Scientist: The target is a bacterial DOMON-like domain-containing protein, and the binder is a nanobody, numbered sequentially rather than by an antibody scheme.

Target: MTAFSLHPFPDQDSDGVTIRGAIAHTEQALVLSFLLQGNLGGLVLPTATEEKRCDNLWQATCLEMFWAEEGEKNYWELNLAPSGAWNVYAFTGYRTGMREEGRIGEPIITTHRTADSFSLTAELRIGILHLDNAPLRVGVSTVLKHRDSRLSYWALAHPEERPDFHAPKTFLLLV

Starting design: QVQLQESGGGLVQAGGSLRLSCAASGNTDSLYLMGWYRQAPGKEREFVAAINYGGNAFYADSVKGRFTISRDNAKNTVYLQMNSLKPEDTAVYYCASIIFGYWGQGTQVTVSS

A model of the two together, with the target as the first chain:
């Protein structure tokens, strides 16, 4: 697995939080692990007893993974809420042709929470997509919702003037 | 700080078995995602297996079905049971705290034909 750290958008305070994780690409799956550490009391991290497929998860705390074949314009986006809610979207090009990816089923999601940490591991079976052009380009990001309703934006890098998780330059992991 | 110490490496014939152990120290967050990597001479270090704190295990395709990762959270110890060993499994095996990038010193596994 490849380890990574996420960075807040320039001029945003970390607010005493760090976001780290790791990713692996197996024959049939992408495996993603997140670890949020620090002052979690200022964050909205809902815990629910039911996992389900939802739209608009990015309006609150949302863990995100993007993947594309090298040299291809099309890509996918996985959204994960701390509650276990999820969705996967397919794009035909940069922010275009967005649709729910119906071939992808429910990921296996496990979570663990302590007083000062939250972790989530997701196993997403992508073998049905028949991506023969390994390795994949992967972007990782997180939207954090704060209890004062502010959003902060976290990514591997922020090459643009505004937060842009879809920018091809942000797909910095090769897995 | 995280400290990782591997043991259980050695010489074994093809088709044989070994069990690696990794004694770890650190806070629970540092030990959330533990794993094994290996490096053969002249090759890049490669992922072998990982296990999260809840016991969910993940494997590289080359070892799936032959290797089993496990952990004892009370002892802060991670294990790798290696069965049906092949000469291509010959490498230095490293225990890792994966998210934080901590590594042990490694233990040599040599599989003879």
């Amino acid at each position: 697995m490849t380890a990574f750290s996420l960075h807040p958008f320039p001029d945003q305070d970390s607010d005493g939080v760090t976001i780290r994780g790791a990713i692996a690409h197996t024959e049939q799956a992408l495996v993603l692990s997140f670890l949020l550490q620090g002052n979690l009391g200022g964050l909205v991290l809902p815990t629910a007893t039911e996992e389900k497929r939802c739209d608009n998860l990015w309006q609150a705390t949302c863990l995100e993974m993007f993947w594309a074949e090298e040299g291809e314009k099309n890509y996918w986006e996985l959204n994960l809420a701390p509650s276990g809610a999820w969705n996967v979207y397919a794009f035909t090009g940069y922010r275009t042709g967005m649709r729910e990816e119906g071939r992808i089923g429910e990921p296996i999601i496990t979570t663990h929470r302590t007083a000062d940490s939250f972790s989530l591991t997701a196993e997403l079976r992508i073998g049905i997509l028949h991506l023969d052009n390994a390795p994949l380009r992967v972007g990782v990001s997180t939207v954090l919702k704060h209890r004062d309703s502010r959003l902060s934006y976290w990514a591997l890098a922020h090459p643009e003037e505004r937060p842009d998780f879809h920018a091809p330059k942000t797909f910095l992991l090769l897995v | 700080q995280v400290q990782l110490q591997e043991s259980g490496g050695g010489l074994v014939q093809a088709g044989g078995s070994l069990r690696l152990s990794c004694a770890a120290s650190g806070n629970t967050d540092s030990l959330y995602l533990m794993g094994w990597y290996r490096q053969a001479p002249g090759k890049e270090r490669e992922f072998v297996a990982a296990i999260n704190y809840g016991g969910n295990a993940f494997y590289a395709d080359s070892v799936k079905g032959r290797f089993t990762i496990s952990r004892d959270n009370a002892k802060n110890t991670v294990y790798l049971q290696m069965n049906s060993l092949k000469p291509e499994d010959t490498a230095v095996y490293y225990c890792a705290s994966i998210i934080f990038g901590y590594w042990g010193q490694g233990t040599q596994v040599t599989v003879s034909s």

How does the nanobody sit?

Colleague: It lies across the target's strands and nearby loops. In CDR3, binder I99 rests on target R20 and G21, and F100 on R20 and L35. In CDR2, N52 hydrogen-bonds to target T110, Y53 meets H112, and F58 covers V31, T121 and E123. Binder L33, Y37, F47 and I98 surround target M1, while binder D29 hydrogen-bonds to Q37 and D61 to the backbone of E27. All structures and binding effects here are computed estimates, untested by experiment.

Scientist: What is the expected binding outcome of I99T?

Colleague: Probably diminished binding. Threonine keeps the CDR3 contacts with target R20 and G21 and adds L35. Binder CDR2 gains hydrogen bonds, while D29 loses its bond to Q37. A smaller, more polar side chain may cover this patch less well.

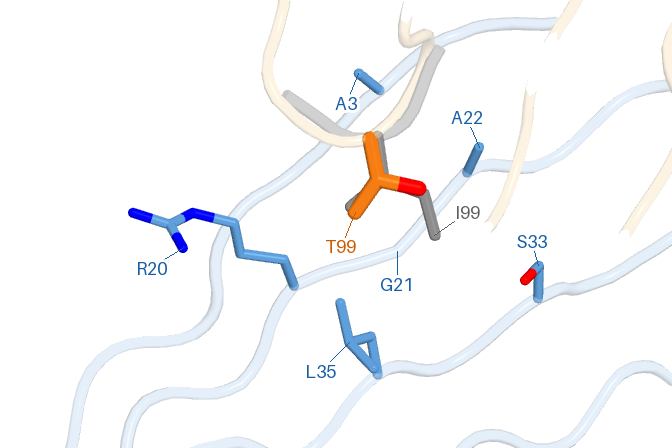
I99T near target R20, G21 and L35, with the old side chain gray, the new one orange and target residues blue. Dashes in these pictures mark polar contacts in a single prediction; some don't hold up in repeat predictions, and the text doesn't count them.

Scientist: Is the L33M mutant worse at binding than the parent sequence?

Colleague: No, they're predicted to be comparable. Either hydrophobic side chain lets this CDR1 position lie against target M1. The parent sequence keeps leucine.

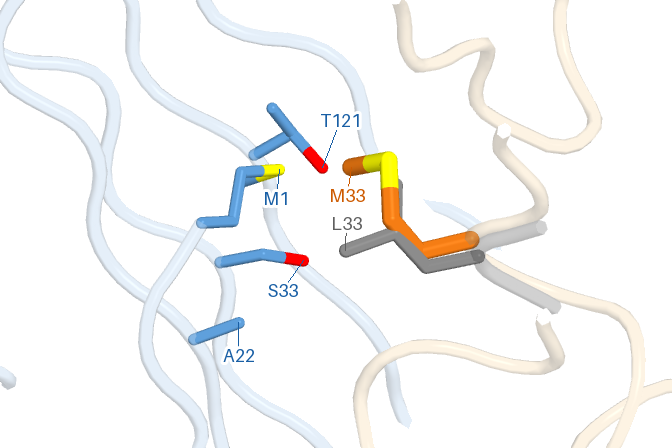
L33M beside target M1, A22 and S33.

Scientist: How does binding shift, if at all, with Y32T/L33V?

Colleague: It shifts sharply downward in the model. In CDR1, Y32 only grazes target H112 and S119, and threonine settles on L35 instead. The shorter valine hardly reaches M1, and binder D29 loses its bond to Q37. Thinner packing may be responsible, but the edits can't be separated.

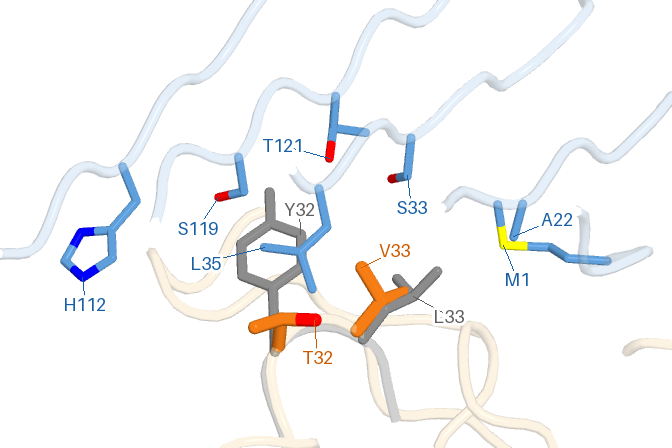
Y32T/L33V with target M1, L35, H112 and S119.

Scientist: Does I99F weaken the interaction?

Colleague: No, it's predicted to tighten. The ring keeps target R20 and G21 and extends over A22, S33, F34 and L35. Glycine and alanine leave room on a strand's surface, which a broad, flat side chain plausibly fills. Binder D29 loses its bond to Q37 but also moves clear of the like-charged D116. I99F joins the parent sequence.

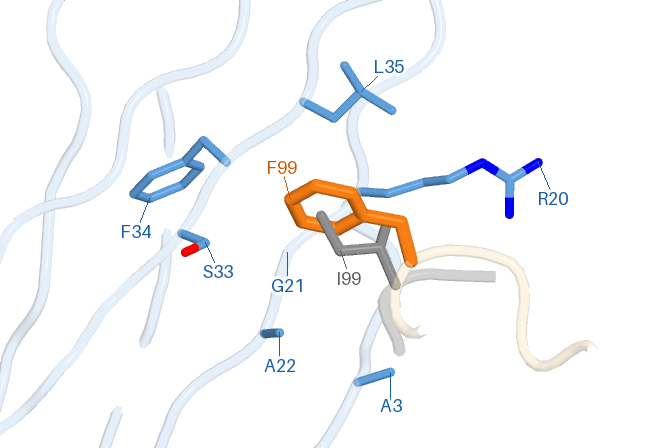
I99F among target R20, G21, A22, S33, F34 and L35.

Scientist: What should we expect from Y53S/F100N?

Colleague: Probably greatly diminished binding. Serine gives up the CDR2 contact with target H112. In CDR3, asparagine trades packing on R20 and L35 for a hydrogen bond to R20, and binder F99 loses F34. That bond seems poor compensation for removing both rings.

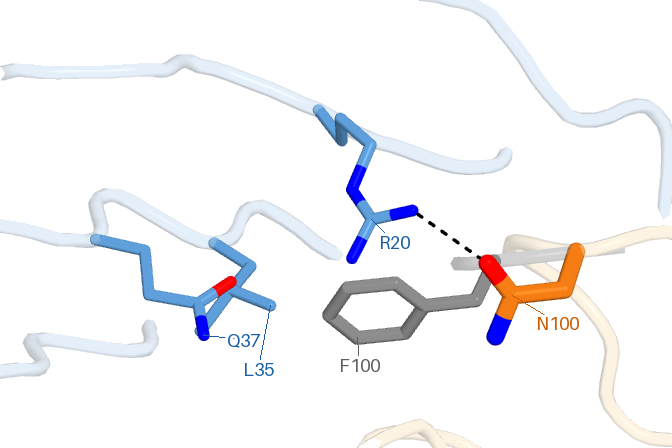
F100N near target R20, L35 and Q37.

Scientist: Is L33P/F100N a worse binder than the parent sequence?

Colleague: Yes, far worse by prediction. The model can't place this mutant reliably, so its contacts are unknown. The edits remove side chains that rest on target M1, R20 and L35, and proline might also distort the binder's backbone.

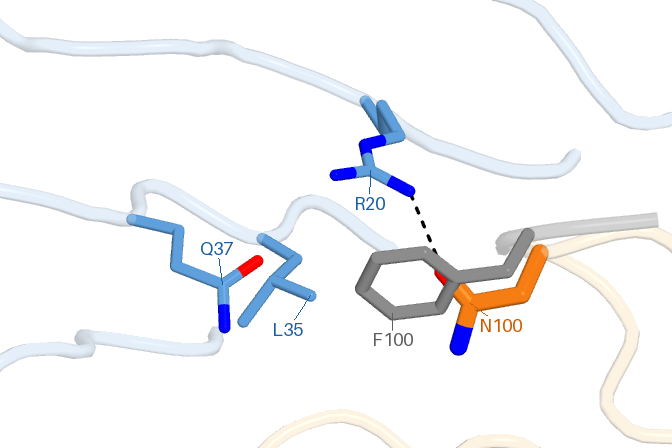
F100N with target R20, L35 and Q37.

Scientist: Which way, if any, does D29L move binding?

Colleague: Downward, the model suggests. In the parent sequence, this CDR1 aspartate just brushes target Q37, whereas leucine lies against both Q37 and L35. The added contact doesn't explain the decline, and aspartate stays.

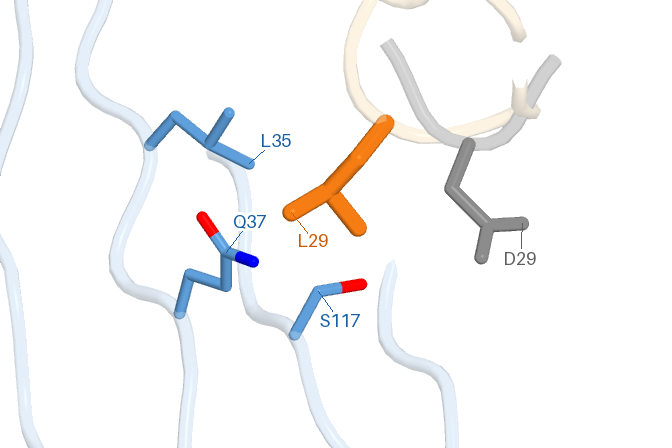
D29L beside target L35, Q37 and S117.

Scientist: Does Y32D/F99K weaken the interaction?

Colleague: Yes, severely in the prediction, and no dependable pose emerges. In the parent sequence, Y32 now rests on target L35, H112 and S117, hydrogen-bonding to the last, while F99 covers its strand patch. Charges may suit these surfaces poorly, especially lysine near target R20.

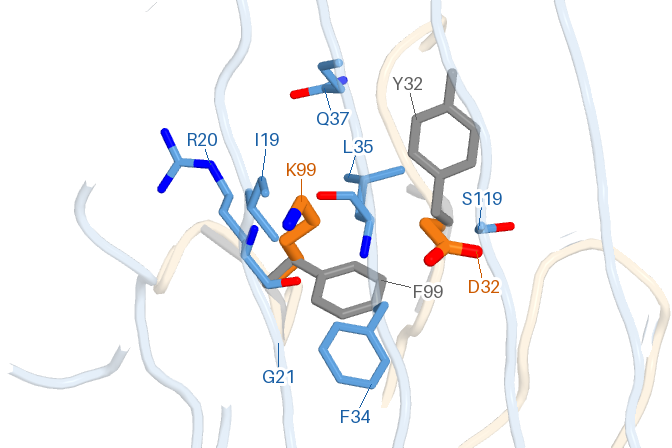
Y32D/F99K laid onto the earlier design's pose, near target R20, G21, F34 and L35.

Scientist: What is the expected outcome of L33I/Y53D/F58Y?

Colleague: Probably much weaker binding. Yet isoleucine still meets target M1, tyrosine still covers V31 and T121, and aspartate touches H112 and adds a hydrogen bond to it. Binder Y32 also gains a bond to Q37. The contacts don't account for the drop, though losing the ring at 53 is a candidate.

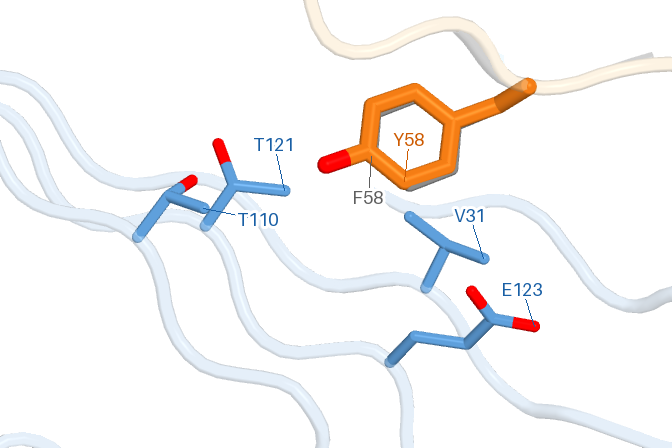
F58Y against target V31, T121 and E123.

Scientist: Is the N56R mutant worse than the parent sequence?

Colleague: No, their computed binding is similar. This CDR2 residue leaves target T110 for I108 and forms a salt bridge with E123, which binder F58 now touches too. Exposed salt bridges often gain little because water competes for the charges. N56 stays.

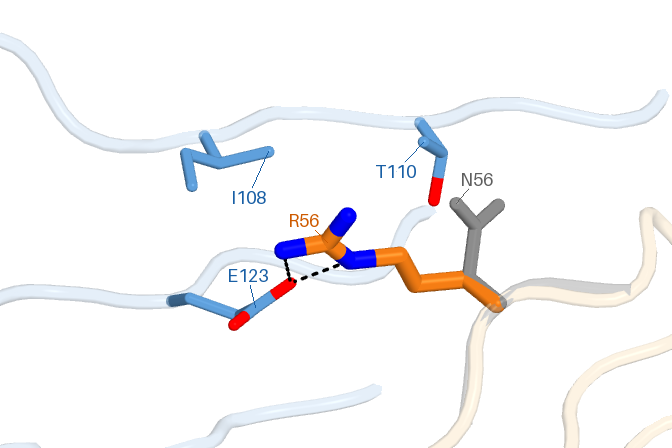
N56R with target I108, T110 and E123.

Scientist: How does binding respond to Y53W/G54S?

Colleague: It shifts upward in the model. Tryptophan rests on target H112 as tyrosine does, but offers a larger face. Serine lightly touches T111, where glycine has no lasting contact, and binder N52 gains a hydrogen bond to T121. Either CDR2 edit could be responsible, and both enter the parent sequence.

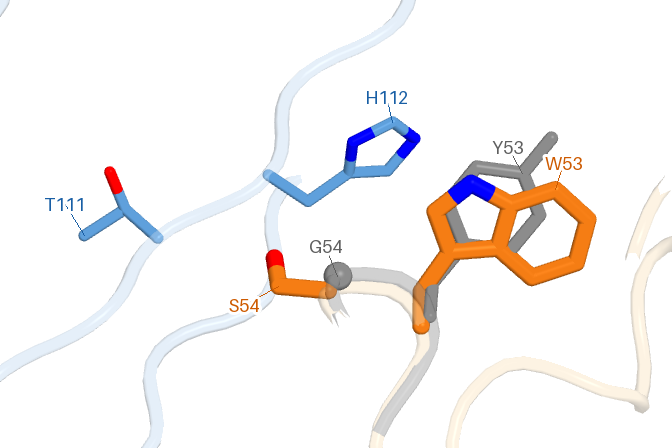
Y53W/G54S beside target T111 and H112.

Scientist: Does Y32L/N56R weaken the interaction?

Colleague: No, it's predicted to be essentially unaffected. Leucine keeps target L35 and H112 but loses S117, while binder D29 picks up hydrogen bonds to S117 and Q37. Arginine swaps a hydrogen bond to T110 for the E123 salt bridge, and binder F99 loses A22. Gains and losses may cancel, and neither edit is kept.

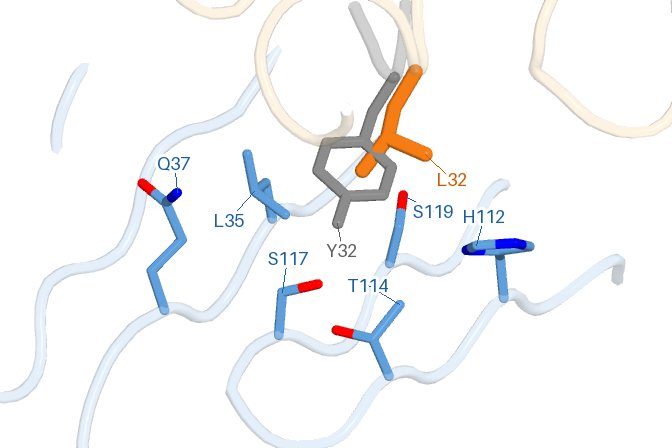
Y32L near target L35, H112 and S117.

Scientist: What binding outcome is expected for F99N?

Colleague: Probably a large loss. Of the whole patch under the ring, asparagine retains only target L35. Binder F100 gains Q37, but N56 loses its bond to T110. As a lone edit, this supports the inference that position 99 needs broad nonpolar coverage.

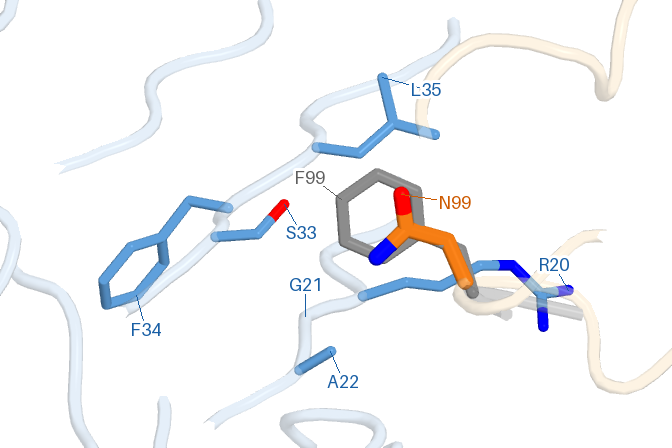
F99N with target R20, G21, A22, S33, F34 and L35.

Scientist: Does L33I/W53D/N56S bind worse than the parent sequence?

Colleague: Yes, it's modelled as much worse. Isoleucine keeps target M1, and aspartate hydrogen-bonds to H112 and S119, but serine loses the bond to T110 and scarcely touches it. Binder Y32 leaves H112 and bonds to Q37. New hydrogen bonds may not replace aromatic coverage of H112, though the blame can't be assigned to one edit.

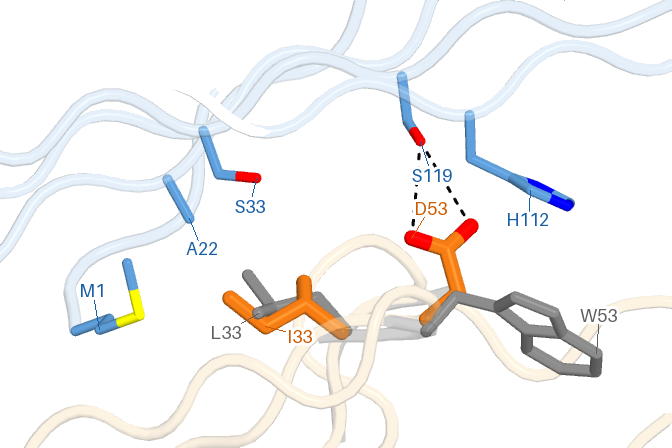
L33I/W53D near target M1, H112 and S119.

Scientist: Can you tell me whether binding shifts with Y32F/A50F/F99E?

Colleague: It's predicted to fall steeply, with no trustworthy placement on the target. Phenylalanine at 32 lacks the hydroxyl for bonding to target S117. At 50, a bulky ring replaces an alanine that just skims M1, and could crowd it. Glutamate puts a charge where F99 packs, and nearby target R20 apparently doesn't rescue the combination.

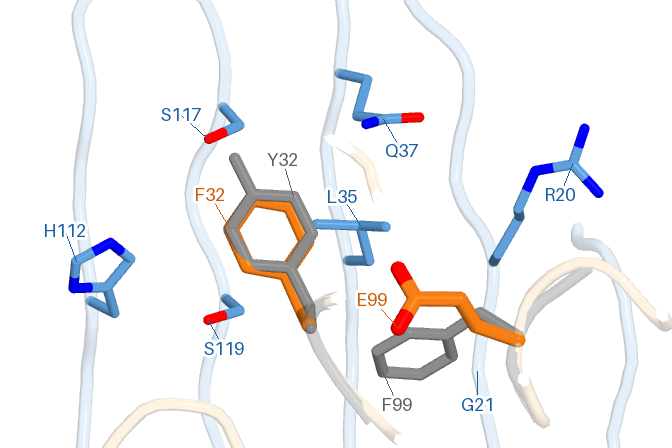
Y32F/F99E laid onto the earlier design's pose, near target R20, L35, H112 and S117.

Scientist: Does W53D/F58N weaken the interaction?

Colleague: Yes, greatly, according to the model, which again finds no convincing pose. CDR2 loses the tryptophan on target H112 and the phenylalanine on V31, T121 and E123. Small polar replacements probably leave too little nonpolar surface here.

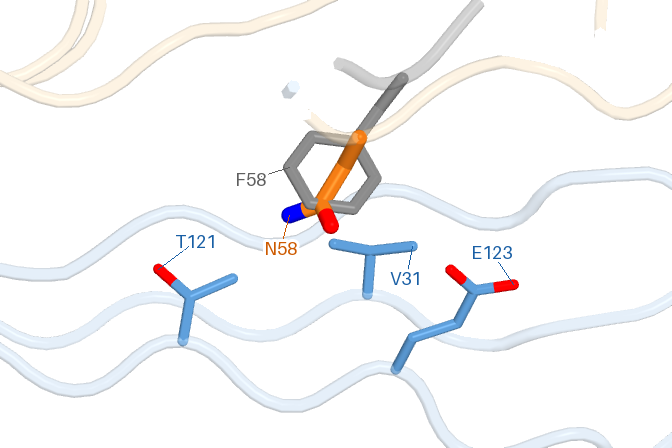
F58N with target V31, T121 and E123.

Scientist: What is the expected outcome of S54N/N56L/F58V?

Colleague: Probably improved binding. N54 goes beyond serine's light touch, resting on target T110 and hydrogen-bonding to the backbone of T111. L56 gives up T110 and lies on T121, while V58 keeps only V31. Binder I98 loses M1. CDR2 seems to redistribute its work, with leucine covering a spot the ring vacates. The edits join the parent sequence together, their separate effects unknown.

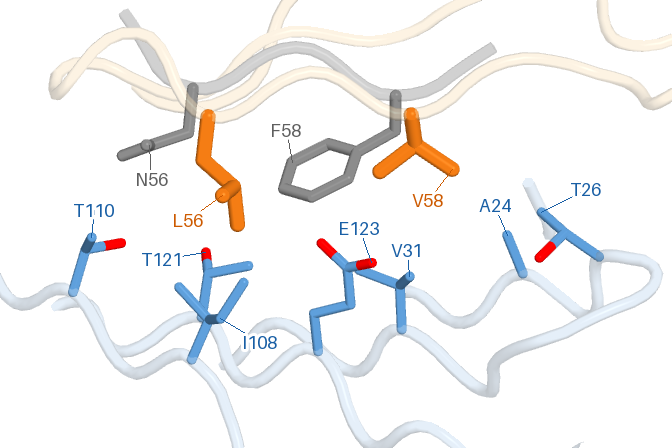
N56L/F58V among target V31, T110, T121 and E123.

Scientist: Is the N52L mutant worse than the parent sequence?

Colleague: Yes, predicted binding is far worse. N52 hydrogen-bonds to target T110 and T121, which leucine can't do, and it hardly touches either. Binder N54 also loses T110 and T111, and L56 loses T121. The asparagine appears to hold its CDR2 neighbors in place.

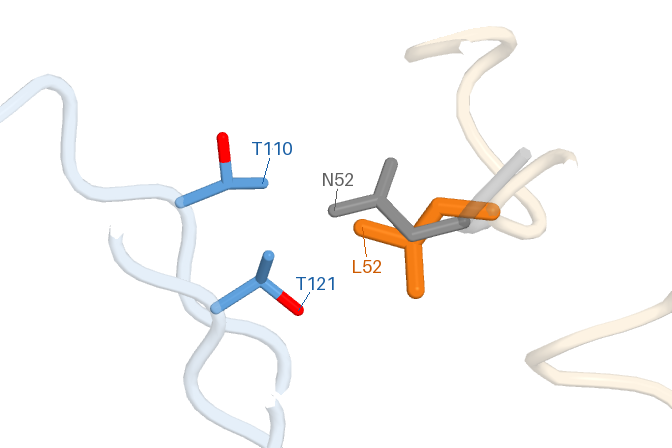
N52L beside target T110 and T121.

Scientist: Which design comes out best overall?

Colleague: The one carrying Y53W/G54N/N56L/F58V/I99F relative to the start. Its predicted binding is far better, and its interface is modelled with confidence.

Final design: QVQLQESGGGLVQAGGSLRLSCAASGNTDSLYLMGWYRQAPGKEREFVAAINWNGLAVYADSVKGRFTISRDNAKNTVYLQMNSLKPEDTAVYYCASIFFGYWGQGTQVTVSS

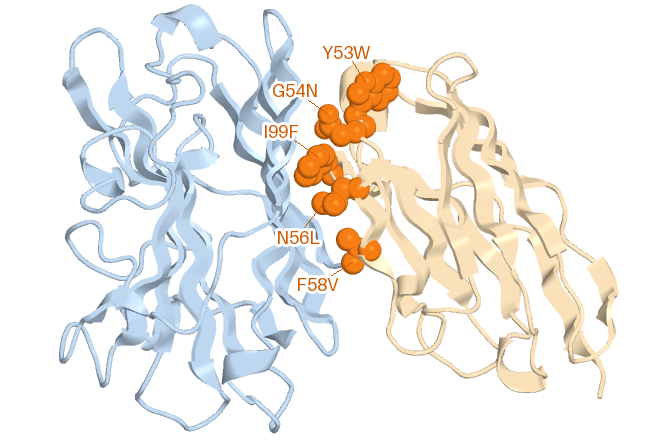
The final complex, with the target pale blue, the binder pale orange and side chains that differ from the start as orange spheres.

Scientist: So what does this target want from a binder?

Colleague: The predictions most clearly favor an aromatic ring at binder 99, spread over target R20 to A22 and S33 to L35, and an asparagine at 52, bonding to T110 and T121. Single edits support both.

With evidence only from combined edits, they favor F100 on target R20 and L35, a large aromatic at 53 on H112, and N54 reaching the T111 backbone, alongside nonpolar L56 and V58 on T121 and V31. Leucine or methionine at binder 33 suits target M1, beside framework Y37 and F47. Binder Y32 covers L35 and H112, although leucine is tolerated there alongside R56.

They disfavor small polar residues at 99, leucine at 52 or 29, and combinations that swap the rings at 53, 99 or 100 for small polar or charged side chains. An extra contact or salt bridge alone is no assurance of better predicted binding.